A binder to this acetyltransferase from Bacillales faced a mixed chemical problem. The site, where a helix lay beside a set of strands, placed nonpolar side chains among lysines, glutamates and exposed backbone groups. Covering the former meant taking water from the latter, which would then need new partners.

The target sequence was: MIIRKAIPTDAERLIVLMKHVEESKHMLYEPGERQTTSEQLEKRLTSSSEETVVFVAEEQTDLIGYLFAIGDTVKRKQHSVYLVIGVHQHCRAKGTGTQLLRAVETWAIDKMLHRIELTVLEKNTAAIALYKKMGFIVEGVKRDSICMDGEYANELYMAKLLKHASIQ

The starting nanobody (VHH) was: QVQLQESGGGLVQAGGSLRLSCAASGSTSNINDMDWDRQAPGKQRELVATITRSGYTIYADSVKGRFTISRDNAKNTVYLQMNSLKPEDTAVYYCNARSYGESGSTERYWGQGTQVTVSS

Computed backbone of the complex, before any changes:
């Protein structure tokens, strides 16, 4: 398994993977809701030079995970990035999420960022356990922020504050 | 620095109950989440329950309805009430705490663990 930055030619395979991950019902989009085309994603990947990075996990010729780190253009928030993570359901036991989170943490430290943050469904206890293992703290509850299967669900706000090494 | 000390483990028959305690000492003013994790022989460590500073609780599916996490912020102590225990609950139970450390980064502290054994 190789962790690398996404390139524009990954767009088609990445869209397929994102739609697969959404079938878990743990992502923002319901299965089948995503309308993003590969051309649209290709354009995003081509122009993503500022506050955003996309990592992919690749095994042989398959994409098995992704992580979007999305920065903010507002000066008061430029120390922080928001994460969106997805892993193929058959690859969850391979440490794919752990390696993606390590890659973004390294990238964020190199960029002198202070904070990485995300939201996660309260019911997604496997993801919560992963984020806690990686050192994230629950900062709050976003109550009734998602409606799914006719019921309201909570999201958790989670974040990690980064430690920078001394100058050598 | 934060030190964590677990207590309350032991041997209990299936269907029984135990209450674990974890006392925090040292630089406790910045403690945020406090968790119970467990590790059975030959298995990976897993999250059992977490409680936030404000008292919000999250449980693993395998223990919902049977286990209750609580905390006393004045005593810097977290508890795990374990009811309707099953043999598969046999494990070493670890307390851990997360804080925004003195340097402003997120820090994590672990206790040494307490053994829980549930006999059939």
């Amino acid at each position: 398994m190789i962790i690398r930055k996404a390139i524009p030619t990954d767009a088609e395979r990445l869209i397929v993977l994102m739609k697969h991950v959404e079938e878990s019902k743990h992502m923002l989009y319901e299965p089948g809701e995503r309308q993003t085309t590969s051309e649209q994603l290709e354009k995003r990947l081509t122009s993503s030079s500022e506050e955003t990075v996309v990592f992919v996990a690749e095994e042989q010729t398959d994409l098995i995970g992704y992580l979007f780190a999305i920065g903010d253009t507002v000066k008061r928030k430029q120390h922080s990035v928001y994460l969106v993570i997805g892993v193929h359901q058959h690859c969850r036991a391979k440490g794919t999420g752990t390696q993606l989170l390590r890659a973004v943490e390294t990238w964020a430290i190199d960029k002198m960022l202070h904070r990485i943050e995300l939201t996660v469904l309260e019911k997604n206890t496997a993801a919560i356990a992963l984020y806690k293992k990686m050192g994230f703290i629950v900062e709050g509850v976003k109550r009734d922020s998602i409606c799914m299967d006719g019921e309201y669900a909570n999201e958790l706000y989670m974040a990690k504050l980064l430690k920078h090494a001394s100058i050598q | 620095q934060v030190q964590l000390q677990e207590s309350g483990g032991g041997l209990v028959q299936a269907g029984g109950s135990l209450r674990l305690s974890c006392a925090a000492s040292g630089s406790t003013s910045n403690i945020n989440d406090m968790d119970w994790d467990r590790q059975a022989p030959g298995k990976q460590r897993e999250l059992v329950a977490t409680i936030t500073r404000s008292g919000y609780t999250i449980y693993a599916d395998s223990v919902k309805g049977r286990f209750t996490i609580s905390r006393d912020n004045a005593k810097n102590t977290v508890y795990l009430q374990m009811n309707s225990l099953k043999p598969e609950d046999t494990a070493v139970y670890y307390c851990n705490a997360r804080s925004y450390g003195e340097s402003g980064s997120t820090e994590r502290y672990w206790g040494q663990g307490t053994q829980v054994t549930v006999s059939s």

Residues were numbered sequentially along each chain, not by an antibody scheme. All complexes were computer models, and every outcome was predicted from them rather than measured.

At the start, binder D33 and D35 in CDR1 formed salt bridges with K132 on the target helix. CDR2 lay against target E122, V138, V141 and L156, while CDR3 reached across target I137 to L161 and K163. Each variant was made from the running best and compared with it.

The first variant combined Y56H in CDR2 with G104R in CDR3 and ranked better. Histidine preserved the tyrosine's hydrogen bond to target E122 and its contact with V141, but no longer lay against L156. The glycine had only grazed target H114 and L161, whereas the arginine made a backbone hydrogen bond to H114. Binder L47 lost contact with target K132. The new bond may have helped, but neither change was tested alone. Both were carried forward.

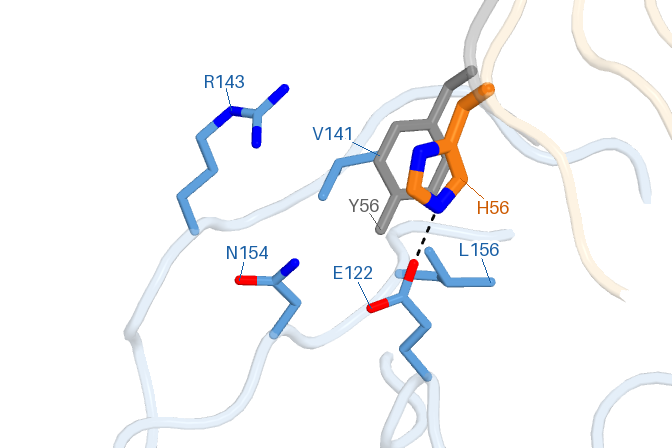
Y56H is shown with the old side chain in gray, the new one in orange, and target E122, V141, R143, N154 and L156 in blue. Each close-up shows one of several predicted models, with close polar atoms joined by dashes; the discussion ignores those that don't recur across predictions.

Y59M in CDR2 left the ranking about the same. Tyrosine and methionine each merely brushed target T125, suggesting a peripheral position, although binder L47 regained its contact with target K132. The change was not kept.

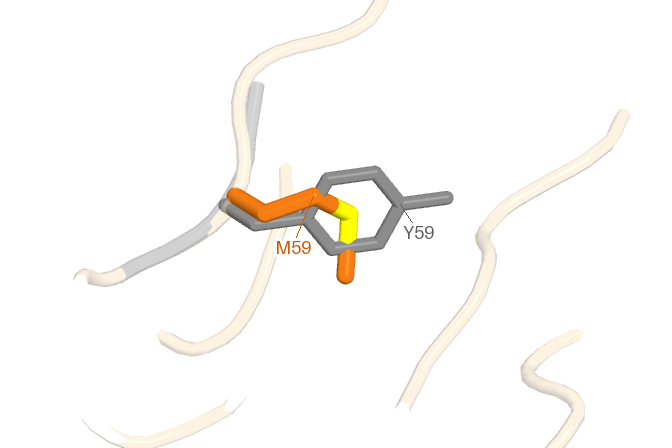
Y59M is shown with no target residue near enough to be drawn.

With T52V, H56R and R108D together, predicted binding was far weaker. Binder T52 had rested against target V138, binder H56 had hydrogen-bonded to target E122, and binder R108 had bonded to the backbone of target K133. The variant could not be placed reliably, so its contacts were unknown. Removing a hydroxyl, replacing a compact ring with a long chain, or reversing a charge could each have been responsible.

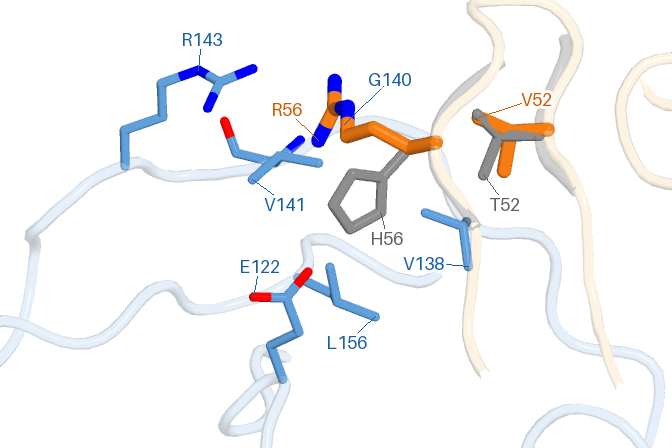
H56R and T52V are overlaid on the earlier pose, near target E122, V138, V141 and L156.

R98N in CDR3 ranked far worse. The arginine had lain against target K132 and I137 and hydrogen-bonded to the K132 backbone, despite the closeness of like charges. Asparagine gave no dependable complex. It removed the repulsion but was perhaps too short to replace those contacts.

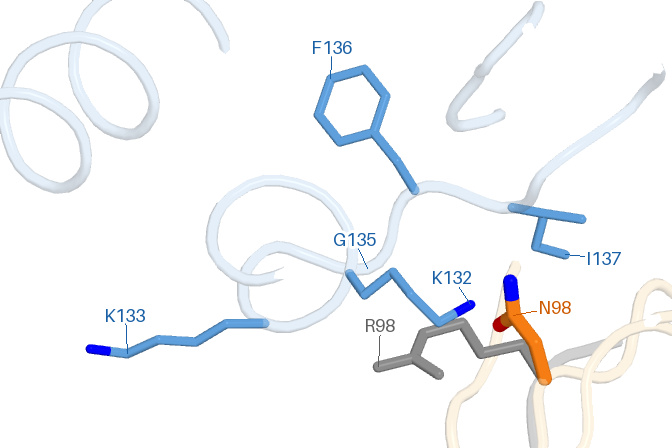
R98N is overlaid on the earlier pose, beside target K132, G135, F136 and I137.

D35E made predicted binding much weaker. The aspartate had both touched target K132 and formed a salt bridge with it, while the glutamate variant had no well-defined placement. Since glutamate retains the charge and adds only a methylene, the position of the carboxylate probably mattered as well as its charge.

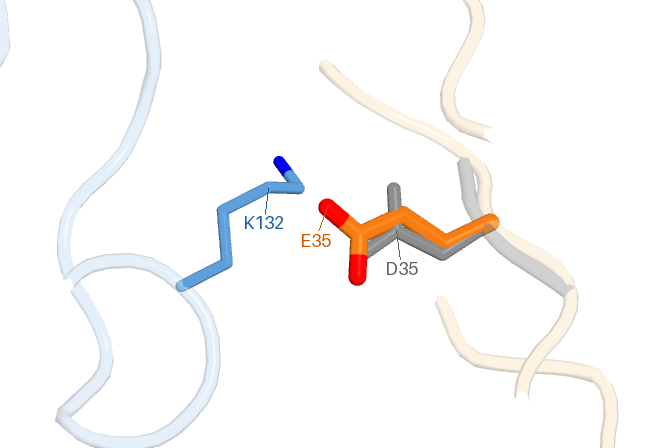
D35E is overlaid on the earlier pose, next to target K132.

The pair D33W and D35F ranked far worse. Both aspartates had paired with target K132, and binder D33 had also hydrogen-bonded to the backbone of target V138. No trustworthy arrangement emerged with the aromatic residues, which plausibly crowded the lysine while leaving its charge uncompensated.

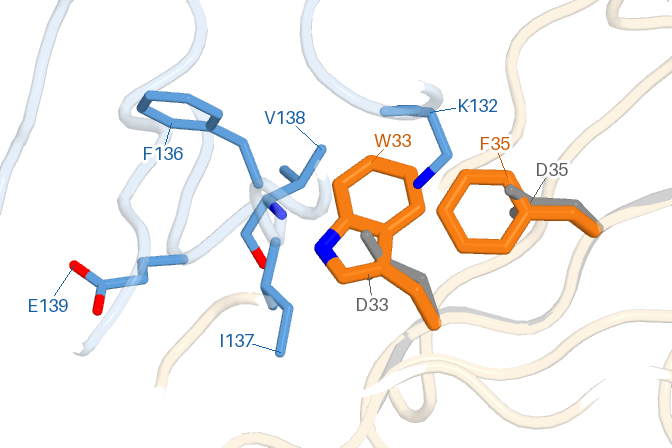
D33W and D35F are overlaid on the earlier pose, near target K132, I137, V138 and E139.

Combining D33R with D35F likewise left predicted binding far weaker. A cation and a nonpolar ring replaced the acidic partners of target K132, and the binding geometry became uncertain. Repulsion was possible, but D35F, shared with the preceding variant, might alone have explained both results.

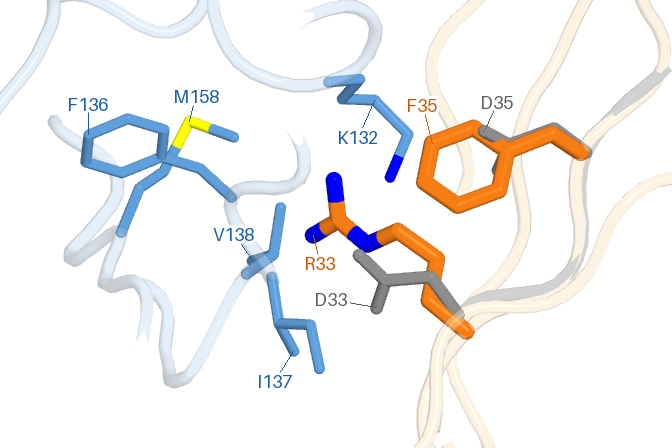
D33R and D35F are overlaid on the earlier pose, near target K132, I137, V138 and M158.

R108N in CDR3 ranked better and became the running best. Asparagine retained the arginine's hydrogen bond to the target K133 backbone and its contact with G135, and added a bond to the K132 backbone. A short neutral amide apparently suited these groups without bringing positive charge toward the lysines. Target K132 also exchanged partners, gaining a salt bridge with framework D37 and contact with binder L47 while losing its links to binder D33 and T50.

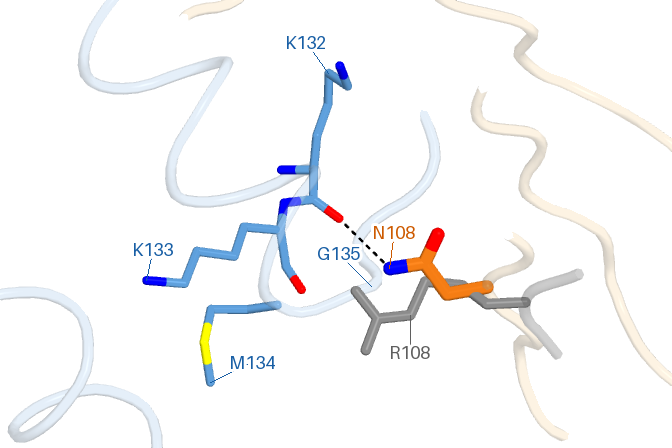
R108N is shown with target K132, K133, M134 and G135.

Predicted binding was stronger when N32M, S54G and R98Q were introduced together. Methionine lay against target I137 as asparagine had, offering a more nonpolar surface, and binder position 54 had no consistent target contact before or after. Glutamine gave up the arginine's bond to the target F136 backbone but stayed against I137 and hydrogen-bonded to K132, where like charges had previously met. Target K132 returned from binder D37 to D33 and T50, and binder Y100 lost its hydrogen bond to target E139. Glutamine may have relieved repulsion while retaining reach that asparagine lacked, though its contribution was not isolated. All three changes were kept.

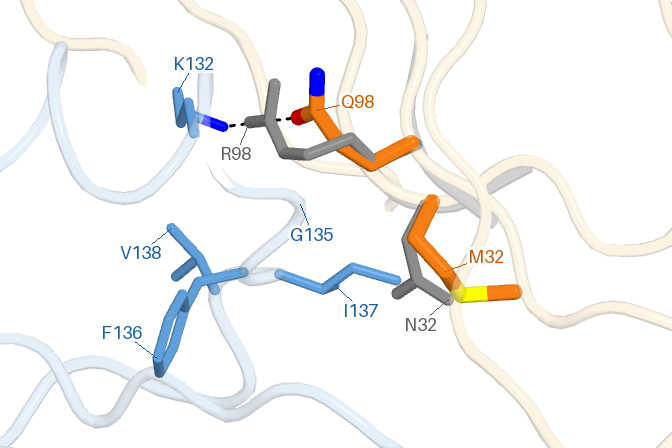
R98Q and N32M are shown with target K132, G135, F136, I137 and V138.

D33A ranked far better and was carried forward. Alanine only skimmed target V138, forfeiting the aspartate's hydrogen bond to that backbone and its salt bridge with K132. Binder D37, however, again paired with target K132 as binder T50 withdrew. Binder M32 gained contact with target E139, and binder L47 shifted from target A129 to T125. With other acids available to the lysine, burying a carboxylate beside a nonpolar strand may have cost more than its bonds repaid. A small side chain would avoid that cost without the bulk of tryptophan or arginine.

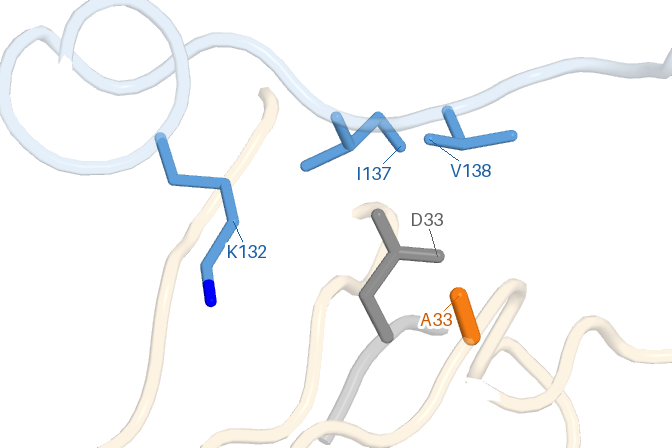
D33A is shown with target K132, I137 and V138.

A variant carrying I58G and S105R ranked far worse. Binder I58 had fitted against target E122 and L156, and binder S105 against target K163; their replacements yielded no reliable complex. Glycine removed a packing side chain and arginine brought positive charge near a lysine, so either could have done the damage.

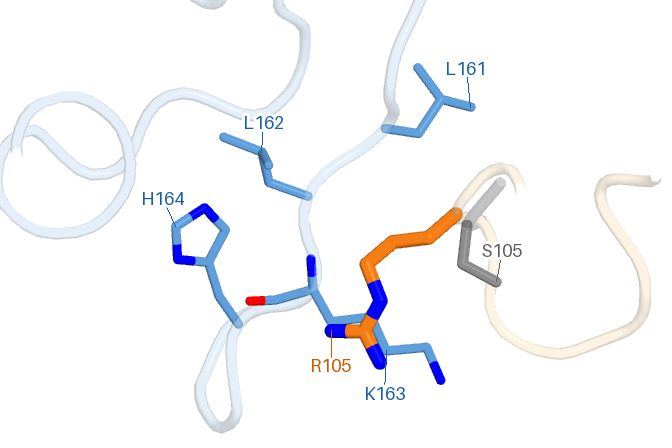
S105R is overlaid on the earlier pose, beside target L161, L162, K163 and H164.

T106A alone greatly weakened predicted binding. This CDR3 threonine had hydrogen-bonded to the backbone of target G135 and L161 while nestling against I137, K160 and L161. Alanine kept only the I137 contact, and binder N108 ceased to pack against target K132. Threonine's combination of hydroxyl and methyl groups appeared well matched to this junction of polar backbone and nonpolar side chains.

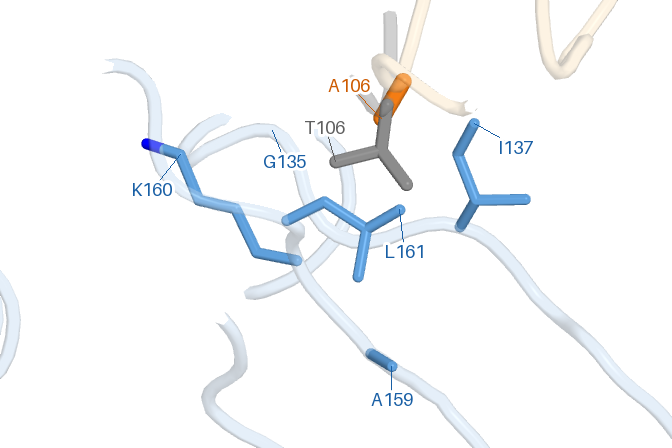
T106A is shown with target G135, I137, K160 and L161.

M32Y with S99I ranked far worse. Methionine had lain against target I137 and E139, whereas tyrosine scarcely reached I137 and V138. Binder position 99 made only glancing contact with target I137 in either form. Binder N96 lost its hydrogen bond to target K132, and binder Q98 its packing against target K132 and V138. New contacts from binder R45, L47 and T106 did not compensate. The bulkier residues may have displaced the loops, although their separate effects were unknown.

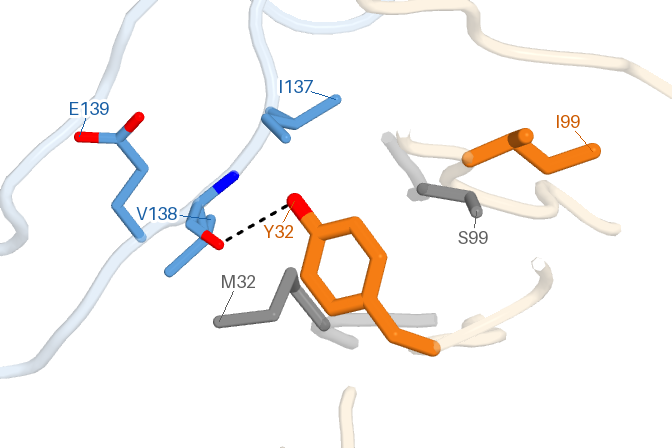
M32Y and S99I are shown with target I137, V138 and E139.

For I58Q with Y100I, predicted binding was far weaker. The tyrosine had covered target I137, E139 and L161 and, in the running best, again hydrogen-bonded to E139. Isoleucine lacked both its ring and its hydroxyl, while glutamine made the binder's contact point for target L156 polar. Either explanation remained tentative because the variant had no credible placement.

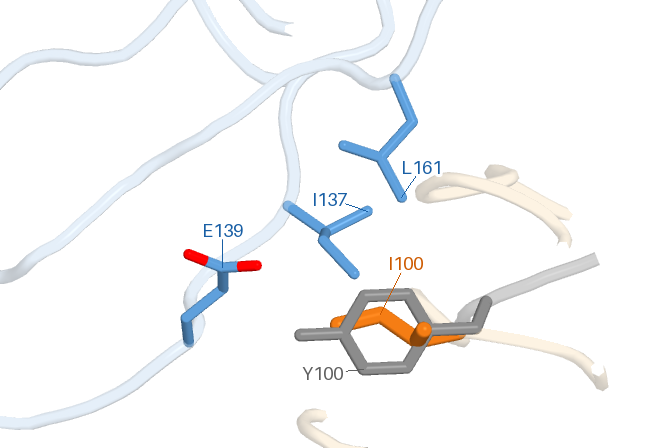
Y100I is overlaid on the earlier pose, with target I137, E139 and L161.

I58R paired with Y100P also ranked far worse. The modelled complex was too uncertain to show whether arginine reached target E122, which isoleucine had touched along with L156. Any attraction may have been outweighed by lost packing, or by proline removing the tyrosine's interactions and constraining CDR3.

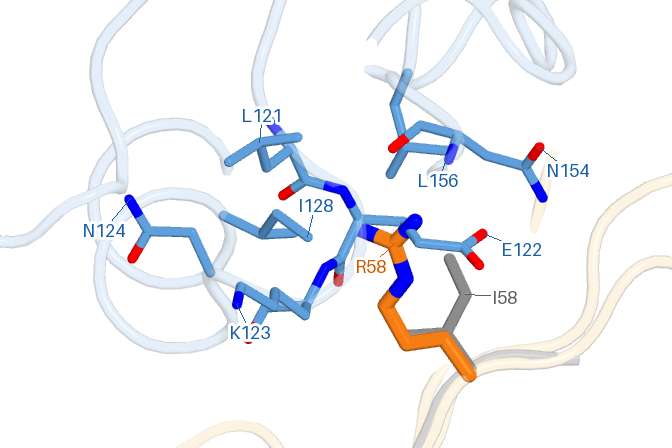
I58R is overlaid on the earlier pose, near target E122, K123, I128 and L156.

The best design overall carried N32M, D33A, S54G, Y56H, R98Q, G104R and R108N. It ranked far better than the start, and its interface was predicted with confidence.

Its sequence was: QVQLQESGGGLVQAGGSLRLSCAASGSTSNIMAMDWDRQAPGKQRELVATITRGGHTIYADSVKGRFTISRDNAKNTVYLQMNSLKPEDTAVYYCNAQSYGESRSTENYWGQGTQVTVSS

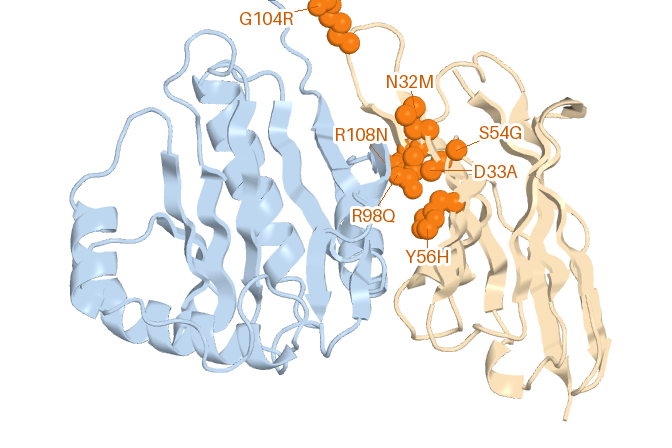
The final complex is shown with the target in pale blue, the binder in pale orange, and side chains differing from the start as orange spheres.

Taken together, the predictions favored a binder that met target K132 with the short acids D35 and D37 and the neutral amides N96, Q98 and N108, leaving a small alanine at binder position 33. Around target I137 and L161, they favored the binder's flexible M32, aromatic Y100 and hydrogen-bonding T106. Binder H56 supplied a polar partner for target E122, and binder I58 a nonpolar one for target L156, although positions 32, 56, 58 and 100 were changed only in combinations. The clearest changes to avoid in the binder were lengthening D35, shortening residue 98 to asparagine and trimming T106 to alanine. Less directly, the predictions argued against bulky residues at binder positions 33 and 35, and against positive side chains close to target K132.